# Fitting a helical minibinder to a monooxygenase surface

How can two helices cover exposed prolines and leucines while accommodating the charged side chains beside them? That is the problem posed by this site on an antibiotic biosynthesis monooxygenase from Actinomycetes. All structures and outcomes here are computed predictions, not laboratory measurements.

Target sequence: MSSGPTAHASVLRHKAVPGRRDQLIEAWRRNMPEAVTDNDGHVAYVLCASFADPDELLIFQHYRSAADAQRFLGNPAYLKYLEESRDLLAGPPEVEPVEPLWSKGPVQDTVGPLNP

Starting binder, 82 residues: SEARRRNQRLVREWAAFEETALRLNDSAWRAAKPAGDDEEEGRRQHRENREVIDDTIDDIIDEIEAEDGGGGARRARRRARR

The predicted pose of the binder on its target:
């Protein structure tokens, strides 16, 4: 039987205390990029600043497998991010497990300095 | 007071998030376990995840309760769980 909320992907919403989204982004930048970059289990991770809510961040993350998702749930970088951010968060992150139905494959096009 | 009521709502919200994280941990374990052949490692990861989720979120809740000048109820609940 399928694993309900342990699908290989989730959408998260992190709501900052009003006016503190930049500080929340800084806490994320101090803790998360290395852990995500070094994690072979992530197929995708996208951090977004919401235009509609100036205090909200949205995250889409997608893992190779349920085992990879399980391994990352206890990752110390994420937990340290939550600890450093507790006065910056207006409430707990909202987590919506999702099943990805389609995605564009690896994309080699980027903007900016691809022309050495 | 209004601040006390707001903090009580936040405690409930963080507790609900803790429950969500624990359910995600259980569901990931169930999904990984049927597909994998390393039951012992999966069980270790599940146990470790549970411990760090509980410790991290309980500390956040304790901070919120301490703002009310004493938040002993949450500390007592945490000790009872142990």
């Amino acid at each position: 039987m399928s694993s309900g909320p342990t699908a290989h992907a989730s959408v998260l919403r992190h709501k900052a205390v009003p006016g503190r989204r930049d500080q929340l982004i800084e806490a994320w930048r101090r803790n998360m990029p290395e852990a995500v970059t070094d994690n072979d289990g992530h197929v995708a991770y996208v951090l977004c600043a919401s235009f509609a809510d100036p205090d909200e961040l949205l995250i889409f993350q997608h893992y190779r497998s349920a085992a990879d998702a399980q391994r990352f749930l206890g990752n110390p970088a994420y937990l340290k991010y939550l600890e450093e951010s507790r006065d910056l968060l207006a409430g707990p992150p909202e987590v919506e497990p999702v099943e990805p139905l389609w995605s564009k494959g690896p994309v080699q096009d980027t903007v900016g300095p691809l022309n050495p | 007071s209004e601040a006390r009521r707001r903090n009580q709502r936040l405690v409930r919200e963080w507790a609900a998030f803790e429950e969500t994280a624990l359910r995600l941990n259980d569901s990931a374990w169930r999904a990984a376990k049927p597909a994998g052949d390393d039951e012992e490692e999966g069980r270790r990861q599940h146990r470790e995840n549970r411990e760090v989720i509980d410790d991290t979120i309980d500390d956040i809740i304790d901070e919120i309760e301490a703002e009310d000048g004493g938040g002993g109820a949450r500390r007592a609940r945490r000790r009872a769980r142990r």

On binder helix 1, E13, W14 and F17 gather around the target loop containing P92, while A28 meets target Q70. On helix 2, V52 and T56 lie against target L79, and I60 and E63 against target R86. Every substitution is made in the binder, and each trial is compared with the template, the best design so far.

## Trial 1: A31->K

A31, on helix 1, has no steady contact with the target. On this prediction, lysine would make binding weaker. K31 reaches target A67, but that contact may not repay the cost of confining a flexible, charged side chain.

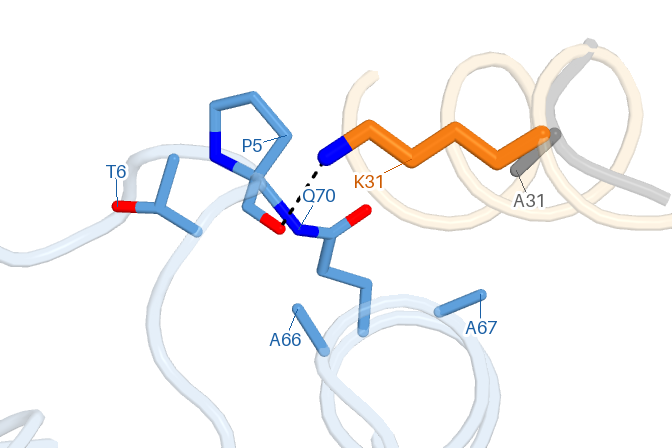
A31->K near target T6, A66 and A67, with the old binder overlaid on the new pose; close-ups show old side chains gray, new ones orange and target residues blue. Only one of the repeated predictions is pictured each time, with dashes for its possible hydrogen bonds; some don't hold up in repeat predictions, and the text doesn't count them.

## Trial 2: Q45->G + E63->K

On helix 2, Q45 has no regular partner, while E63 forms a salt bridge with target R86. With both substitutions applied, binding is presumably much reduced. No reliable pose emerges. Lysine may repel the arginine and glycine may loosen the helix, but their effects cannot be separated.

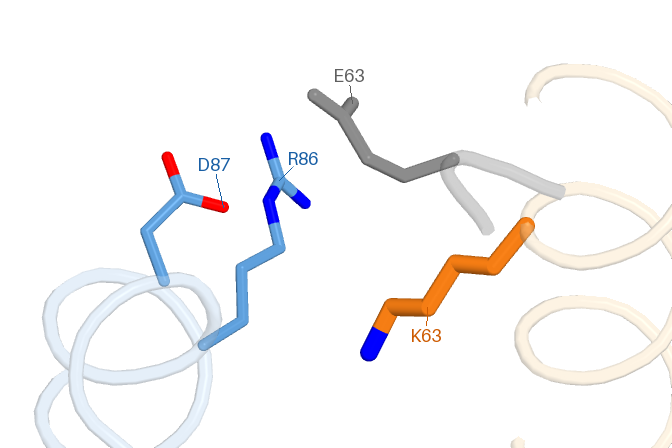
E63->K overlaid on the earlier pose, near target R86 and D87.

## Trial 3: F17->Q + A28->G

F17 rests on target P92 and P93, and A28 on target Q70. In silico, this pair should lower affinity sharply, and the binder's placement becomes uncertain. Aromatic faces pack well against proline, so losing the ring could matter, as could putting glycine in a helix.

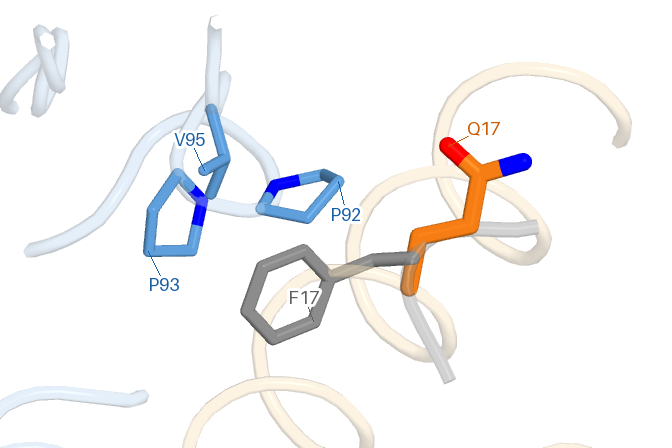
F17->Q overlaid on the earlier pose, near target P92, P93 and V95.

## Trial 4: A28->V + Q45->W

A28 touches target Q70, whereas Q45 makes no lasting contact. The predicted effect is strongly unfavorable for binding, with no dependable pose. Beta-branched valine suits helices less well than alanine, and tryptophan adds considerable bulk; either might be responsible.

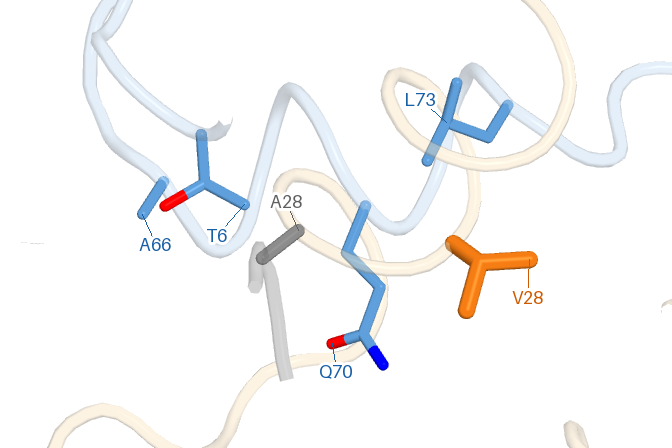
A28->V overlaid on the earlier pose, near target A66, Q70 and L73.

## Trial 5: Q45->H

Q45, without a steady target partner, now changes alone. Histidine is predicted to make binding weaker. The complex cannot be modelled with confidence, so contacts offer no explanation.

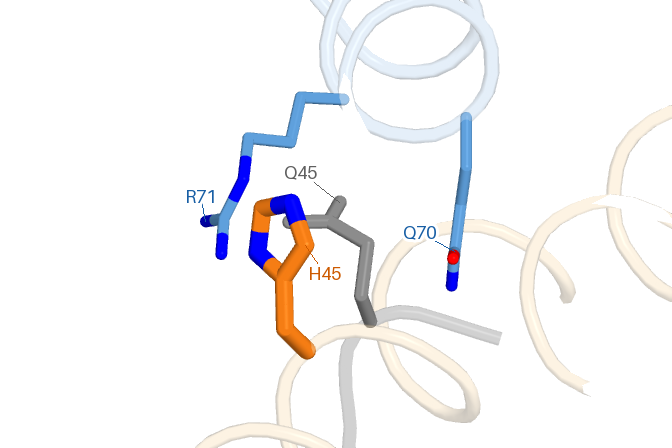
Q45->H near target Q70 and R71.

## Trial 6: W29->E

W29, on helix 1, does not consistently touch the target. With glutamate there, binding is presumably reduced, and the pose is unsettled. The large ring might support the binder's own fold, a role that glutamate would fill poorly.

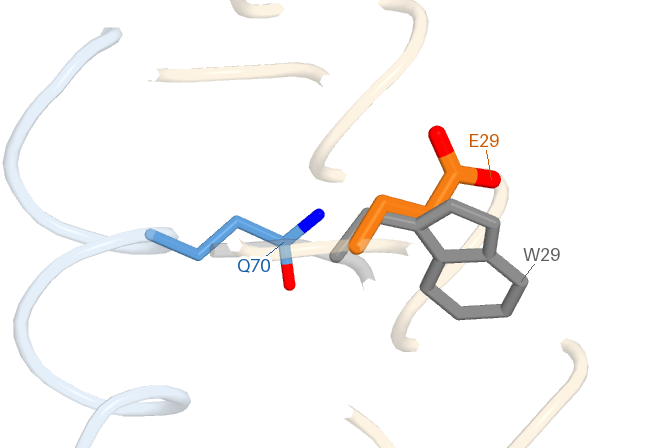
W29->E overlaid on the earlier pose, near target Q70.

## Trial 7: Q45->T

The unengaged Q45 gives way to a shorter, branched side chain. In silico, this should lower affinity. T45 finds no steady partner either, so contacts leave the result unexplained, though threonine and histidine both favor helices less than glutamine does.

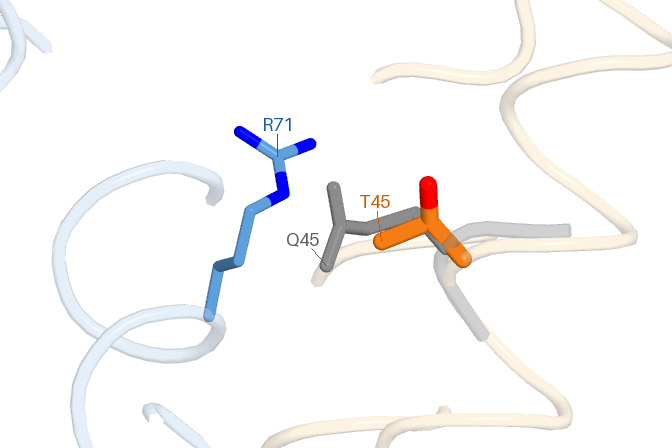
Q45->T near target R71, with the old binder overlaid on the new pose.

## Trial 8: F17->W + A31->Q

F17 covers target P92 and P93, while A31 has no regular contact. The computed effect is unfavorable for binding, leaving the starting design as the template. No trustworthy pose is found. The larger ring may fit the prolines poorly, but Q31 could also be at fault.

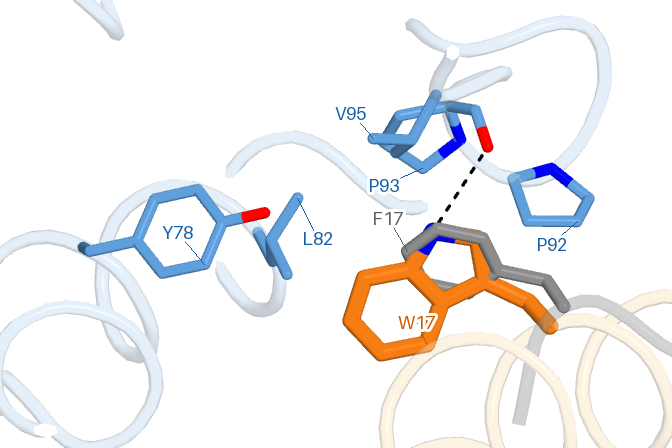
F17->W near target L82, P92, P93 and V95.

## Trial 9: A21->L + V52->A

A21, on helix 1, lacks a target partner, and V52 lies against target L79. On this prediction, the pair would make binding much stronger, and it enters the template.

L21 grazes target L73 and Y78, while A52 keeps only a light touch on target L79. Binder A28 gains target A66, and binder I64 now packs against target R86 as E63 loses that packing. Adding bulk to one helix while trimming the other may seat the binder better, though neither substitution can be credited alone.

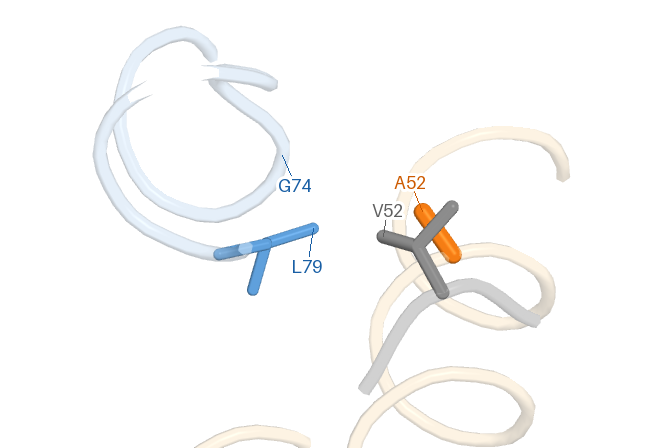
V52->A near target G74 and L79.

## Trial 10: W14->F

W14 spans target L89, G91, P92 and P93. With phenylalanine in its place, binding is presumably greatly reduced, so W14 stays. F14 reaches only target G91 and P92, suggesting that this loop needs the breadth of tryptophan's double ring as well as its aromatic character.

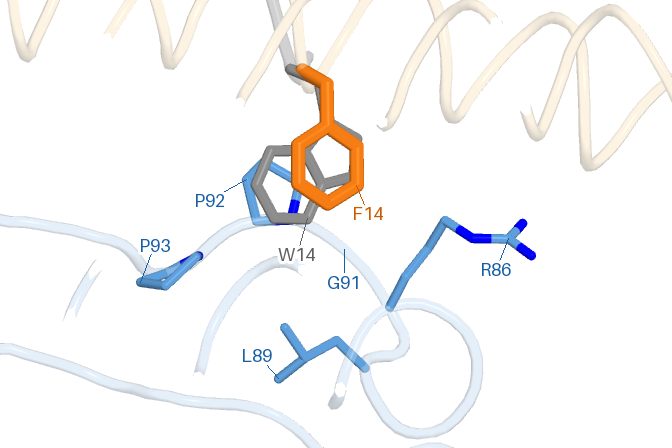
W14->F near target L89, G91, P92 and P93.

## Trial 11: F17->V + S27->V

In this template F17 contacts target P92, P93 and V95, and S27 brushes target P5 and T6. In silico, the pair should not appreciably alter affinity, and it is not kept.

The pose shifts: V17 meets target G91 and P92, and V27 has no steady contact. Binder W14 trades target G91 and P92 for L82 and S85, while binder E13 moves from target P92 to A90. The new packing may offset what is lost.

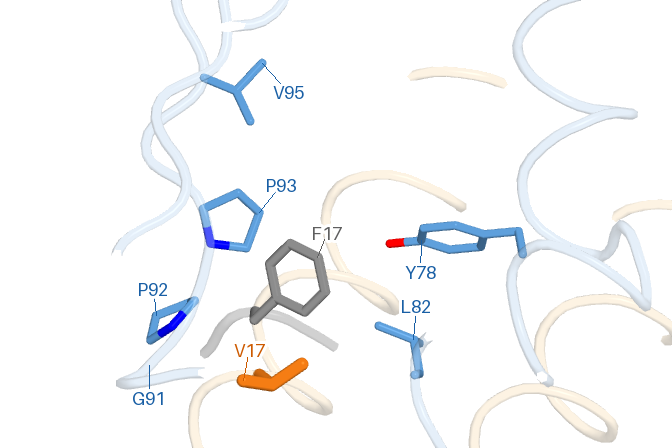
F17->V near target G91, P92, P93 and V95.

## Trial 12: A28->L + A31->K

A28 sits against target A66 and Q70, and A31 now touches target T6. The predicted effect is favorable for binding, and both substitutions join the template.

L28 adds target H8 and A69 to alanine's contacts, and K31 lies along target T6 and A66. Binder L24 and N25 gain target L73, with L24 also reaching target P97. Leucine plausibly fills space that alanine leaves open. Lysine alone fares worse in trial 1, so it may be either carried by leucine or better suited to this template.

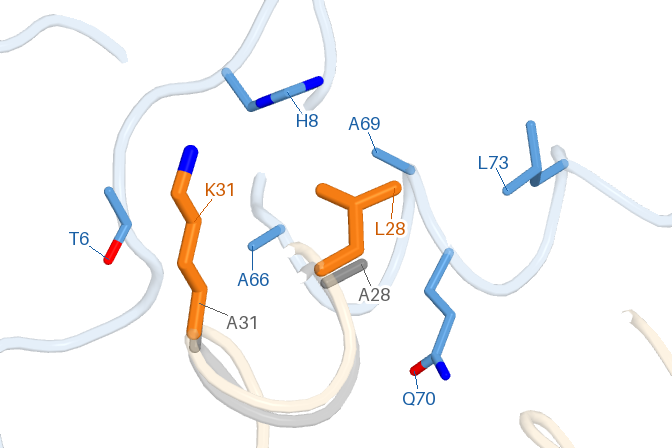
A28->L + A31->K near target T6, H8, A66, A69 and Q70.

## Trial 13: S27->E + W29->F

S27 now has no steady contact, and W29 only skims target Q70. On this prediction, binding would be essentially no different, so the template stands. F29 settles against target Q70 and E27 stays unengaged. Beside trial 6, this suggests that position 29 accepts another ring more readily than a charge, although the templates differ.

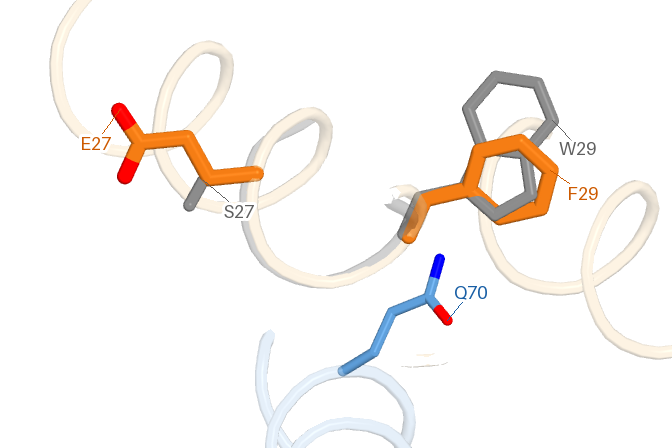
S27->E + W29->F, shown with target Q70.

## Trial 14: G42->I

G42, on helix 2, lightly touches target Q70. With isoleucine there, binding is presumably maintained, and the template keeps glycine. The I42 backbone hydrogen-bonds to target Q70, and binder N49 to the backbone of target G74. Such bonds replace bonds to water, which may explain the lack of net gain.

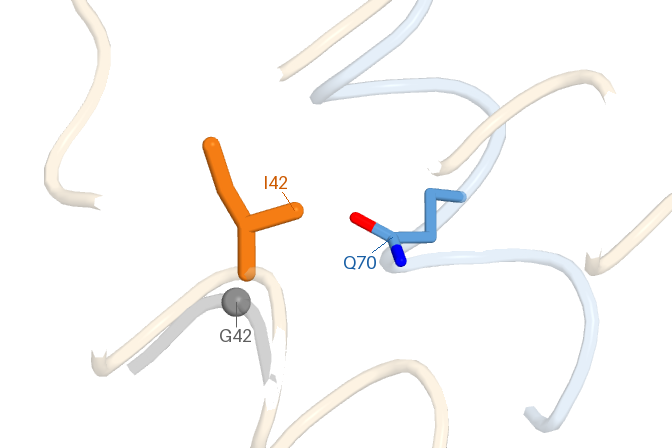
G42->I near target Q70.

## Trial 15: L21->M + T56->V

L21 just reaches target L73, and T56 rests on target L79. In silico, the pair should leave affinity about the same, and neither substitution is retained. M21 lies more fully against target L73, and V56 preserves threonine's contact. Both replacements roughly conserve size, probably disturbing the fit little.

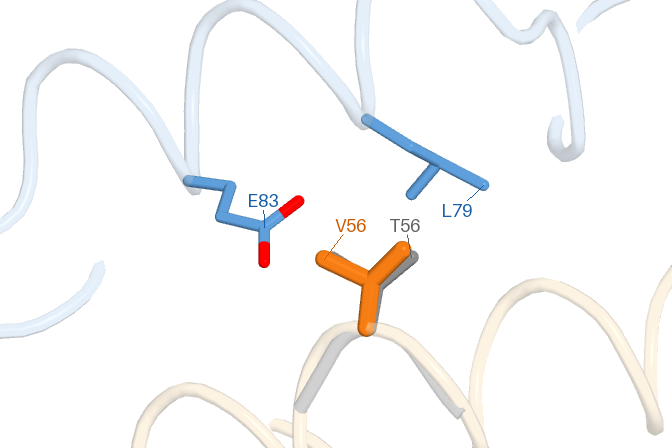
T56->V near target L79 and E83.

## Trial 16: A32->L

A32, on helix 1, contacts target A67. The computed effect of leucine is unfavorable for binding, so alanine remains.

L32 adds target A66, but binder F17, L24 and L28 lose target V95, P97 and H8, respectively. Binder E67 also approaches the like-charged target D87. The extra bulk seems to lever helix 1 away from its other contacts.

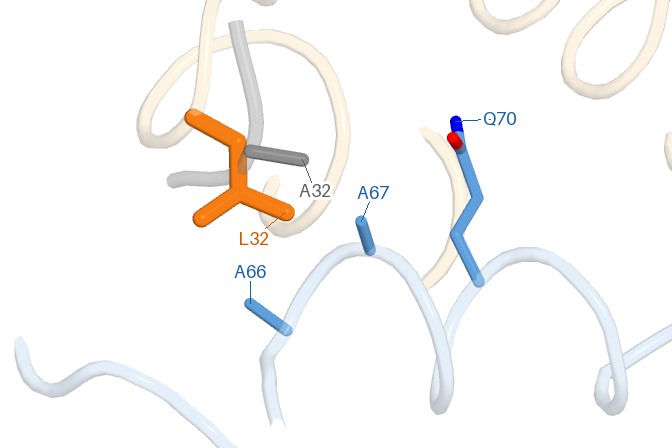
A32->L near target A66, A67 and Q70.

## Trial 17: P34->A

P34, late in helix 1, has no persistent target contact. On this prediction, alanine would make binding stronger, and the variant becomes the template.

A34 merely brushes target S2. Elsewhere, the binder's G42 backbone hydrogen-bonds to target Q70, and binder N49 to the backbone of target G74. Removing proline may relax the binder's backbone. Similar bonds bring no predicted gain in trial 14, so they are unlikely to be the whole explanation.

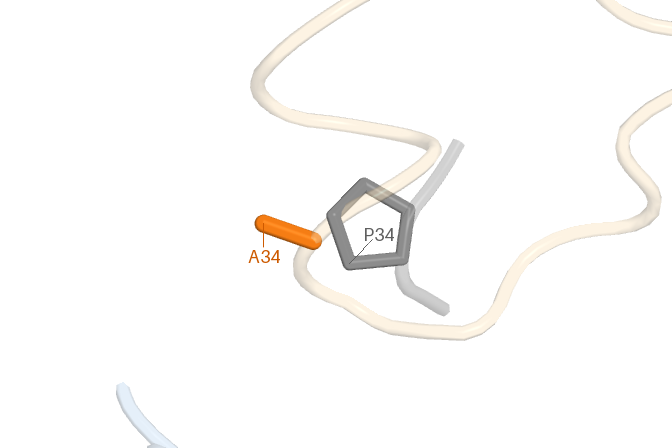
P34->A, with no target residue near enough to draw.

## Trial 18: L28->Y + N49->M

L28 nestles among target H8, A66, A69 and Q70, while N49 hydrogen-bonds to the target backbone at Q70 and G74. With both replaced, binding is presumably far weaker, and the template is unchanged. No credible pose results. Tyrosine may overfill leucine's space, and methionine's side chain cannot reproduce the amide's hydrogen bonds; either could account for the loss.

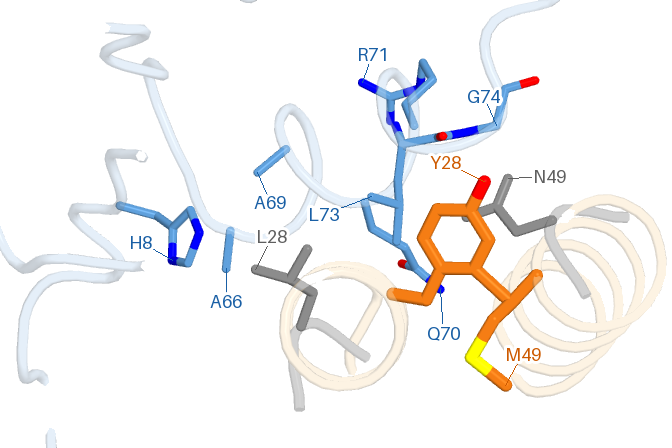
L28->Y + N49->M overlaid on the earlier pose, near target H8, A66, Q70 and G74.

## Trial 19: A16->Q

A16, on helix 1, makes no steady target contact. In silico, glutamine should not noticeably alter affinity, and it is not carried forward. Q16 is equally unengaged, consistent with a position outside the interface.

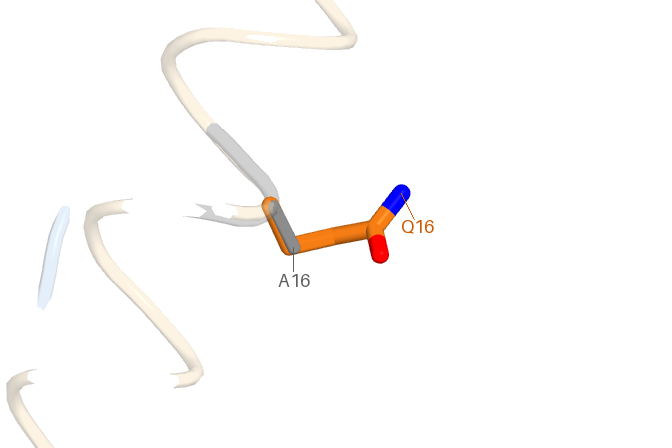
A16->Q, with no target residue near enough to draw.

## The final design: A21->L + A28->L + A31->K + P34->A + V52->A

The best design overall comes from trial 17. It has a confidently modelled interface and is predicted to bind far better than the start.

Final sequence: SEARRRNQRLVREWAAFEETLLRLNDSLWRKAKAAGDDEEEGRRQHRENREAIDDTIDDIIDEIEAEDGGGGARRARRRARR

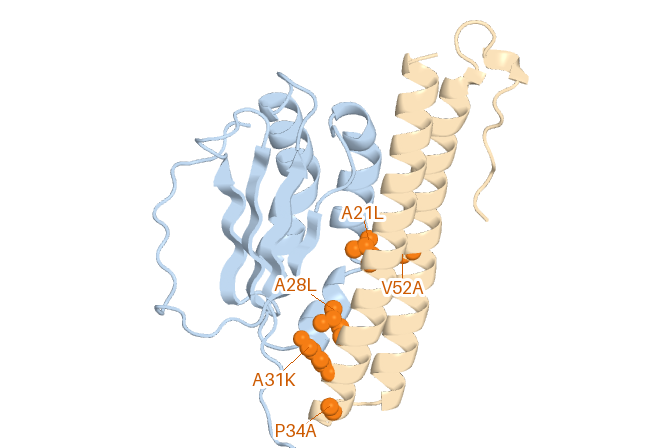
The final complex, with the target pale blue, the binder pale orange and side chains that differ from the start as orange spheres.

## What this target wants from a binder

The predictions favor broad nonpolar coverage from helix 1. Binder W14 and F17 cover the target's proline loop, with the clearest evidence for tryptophan at 14. Binder L24 meets target L73 and P97, and L28 fits between target H8 and the helix bearing A66. Leucine at binder position 21 and alanine at 52 are favored as a pair, as are L28 and K31. Alanine is preferred to leucine at 32 and to proline at 34.

On helix 2, the favored design combines packing with polar contacts. Binder Q45 lies against target Q70 and R71, and the N49 amide bonds to the target backbone. Binder I53, T56 and I60 cover target L73, L79 and L82, respectively, while I64 and the acidic E63 and E67 surround target R86.

The predictions argue against a smaller ring at binder position 14, glutamate at 29, and histidine or threonine at 45. Charge reversal at 63, glutamine or tryptophan at 17, methionine at 49, and glycine, valine or tyrosine at 28 also look risky, though each is tested only alongside another substitution.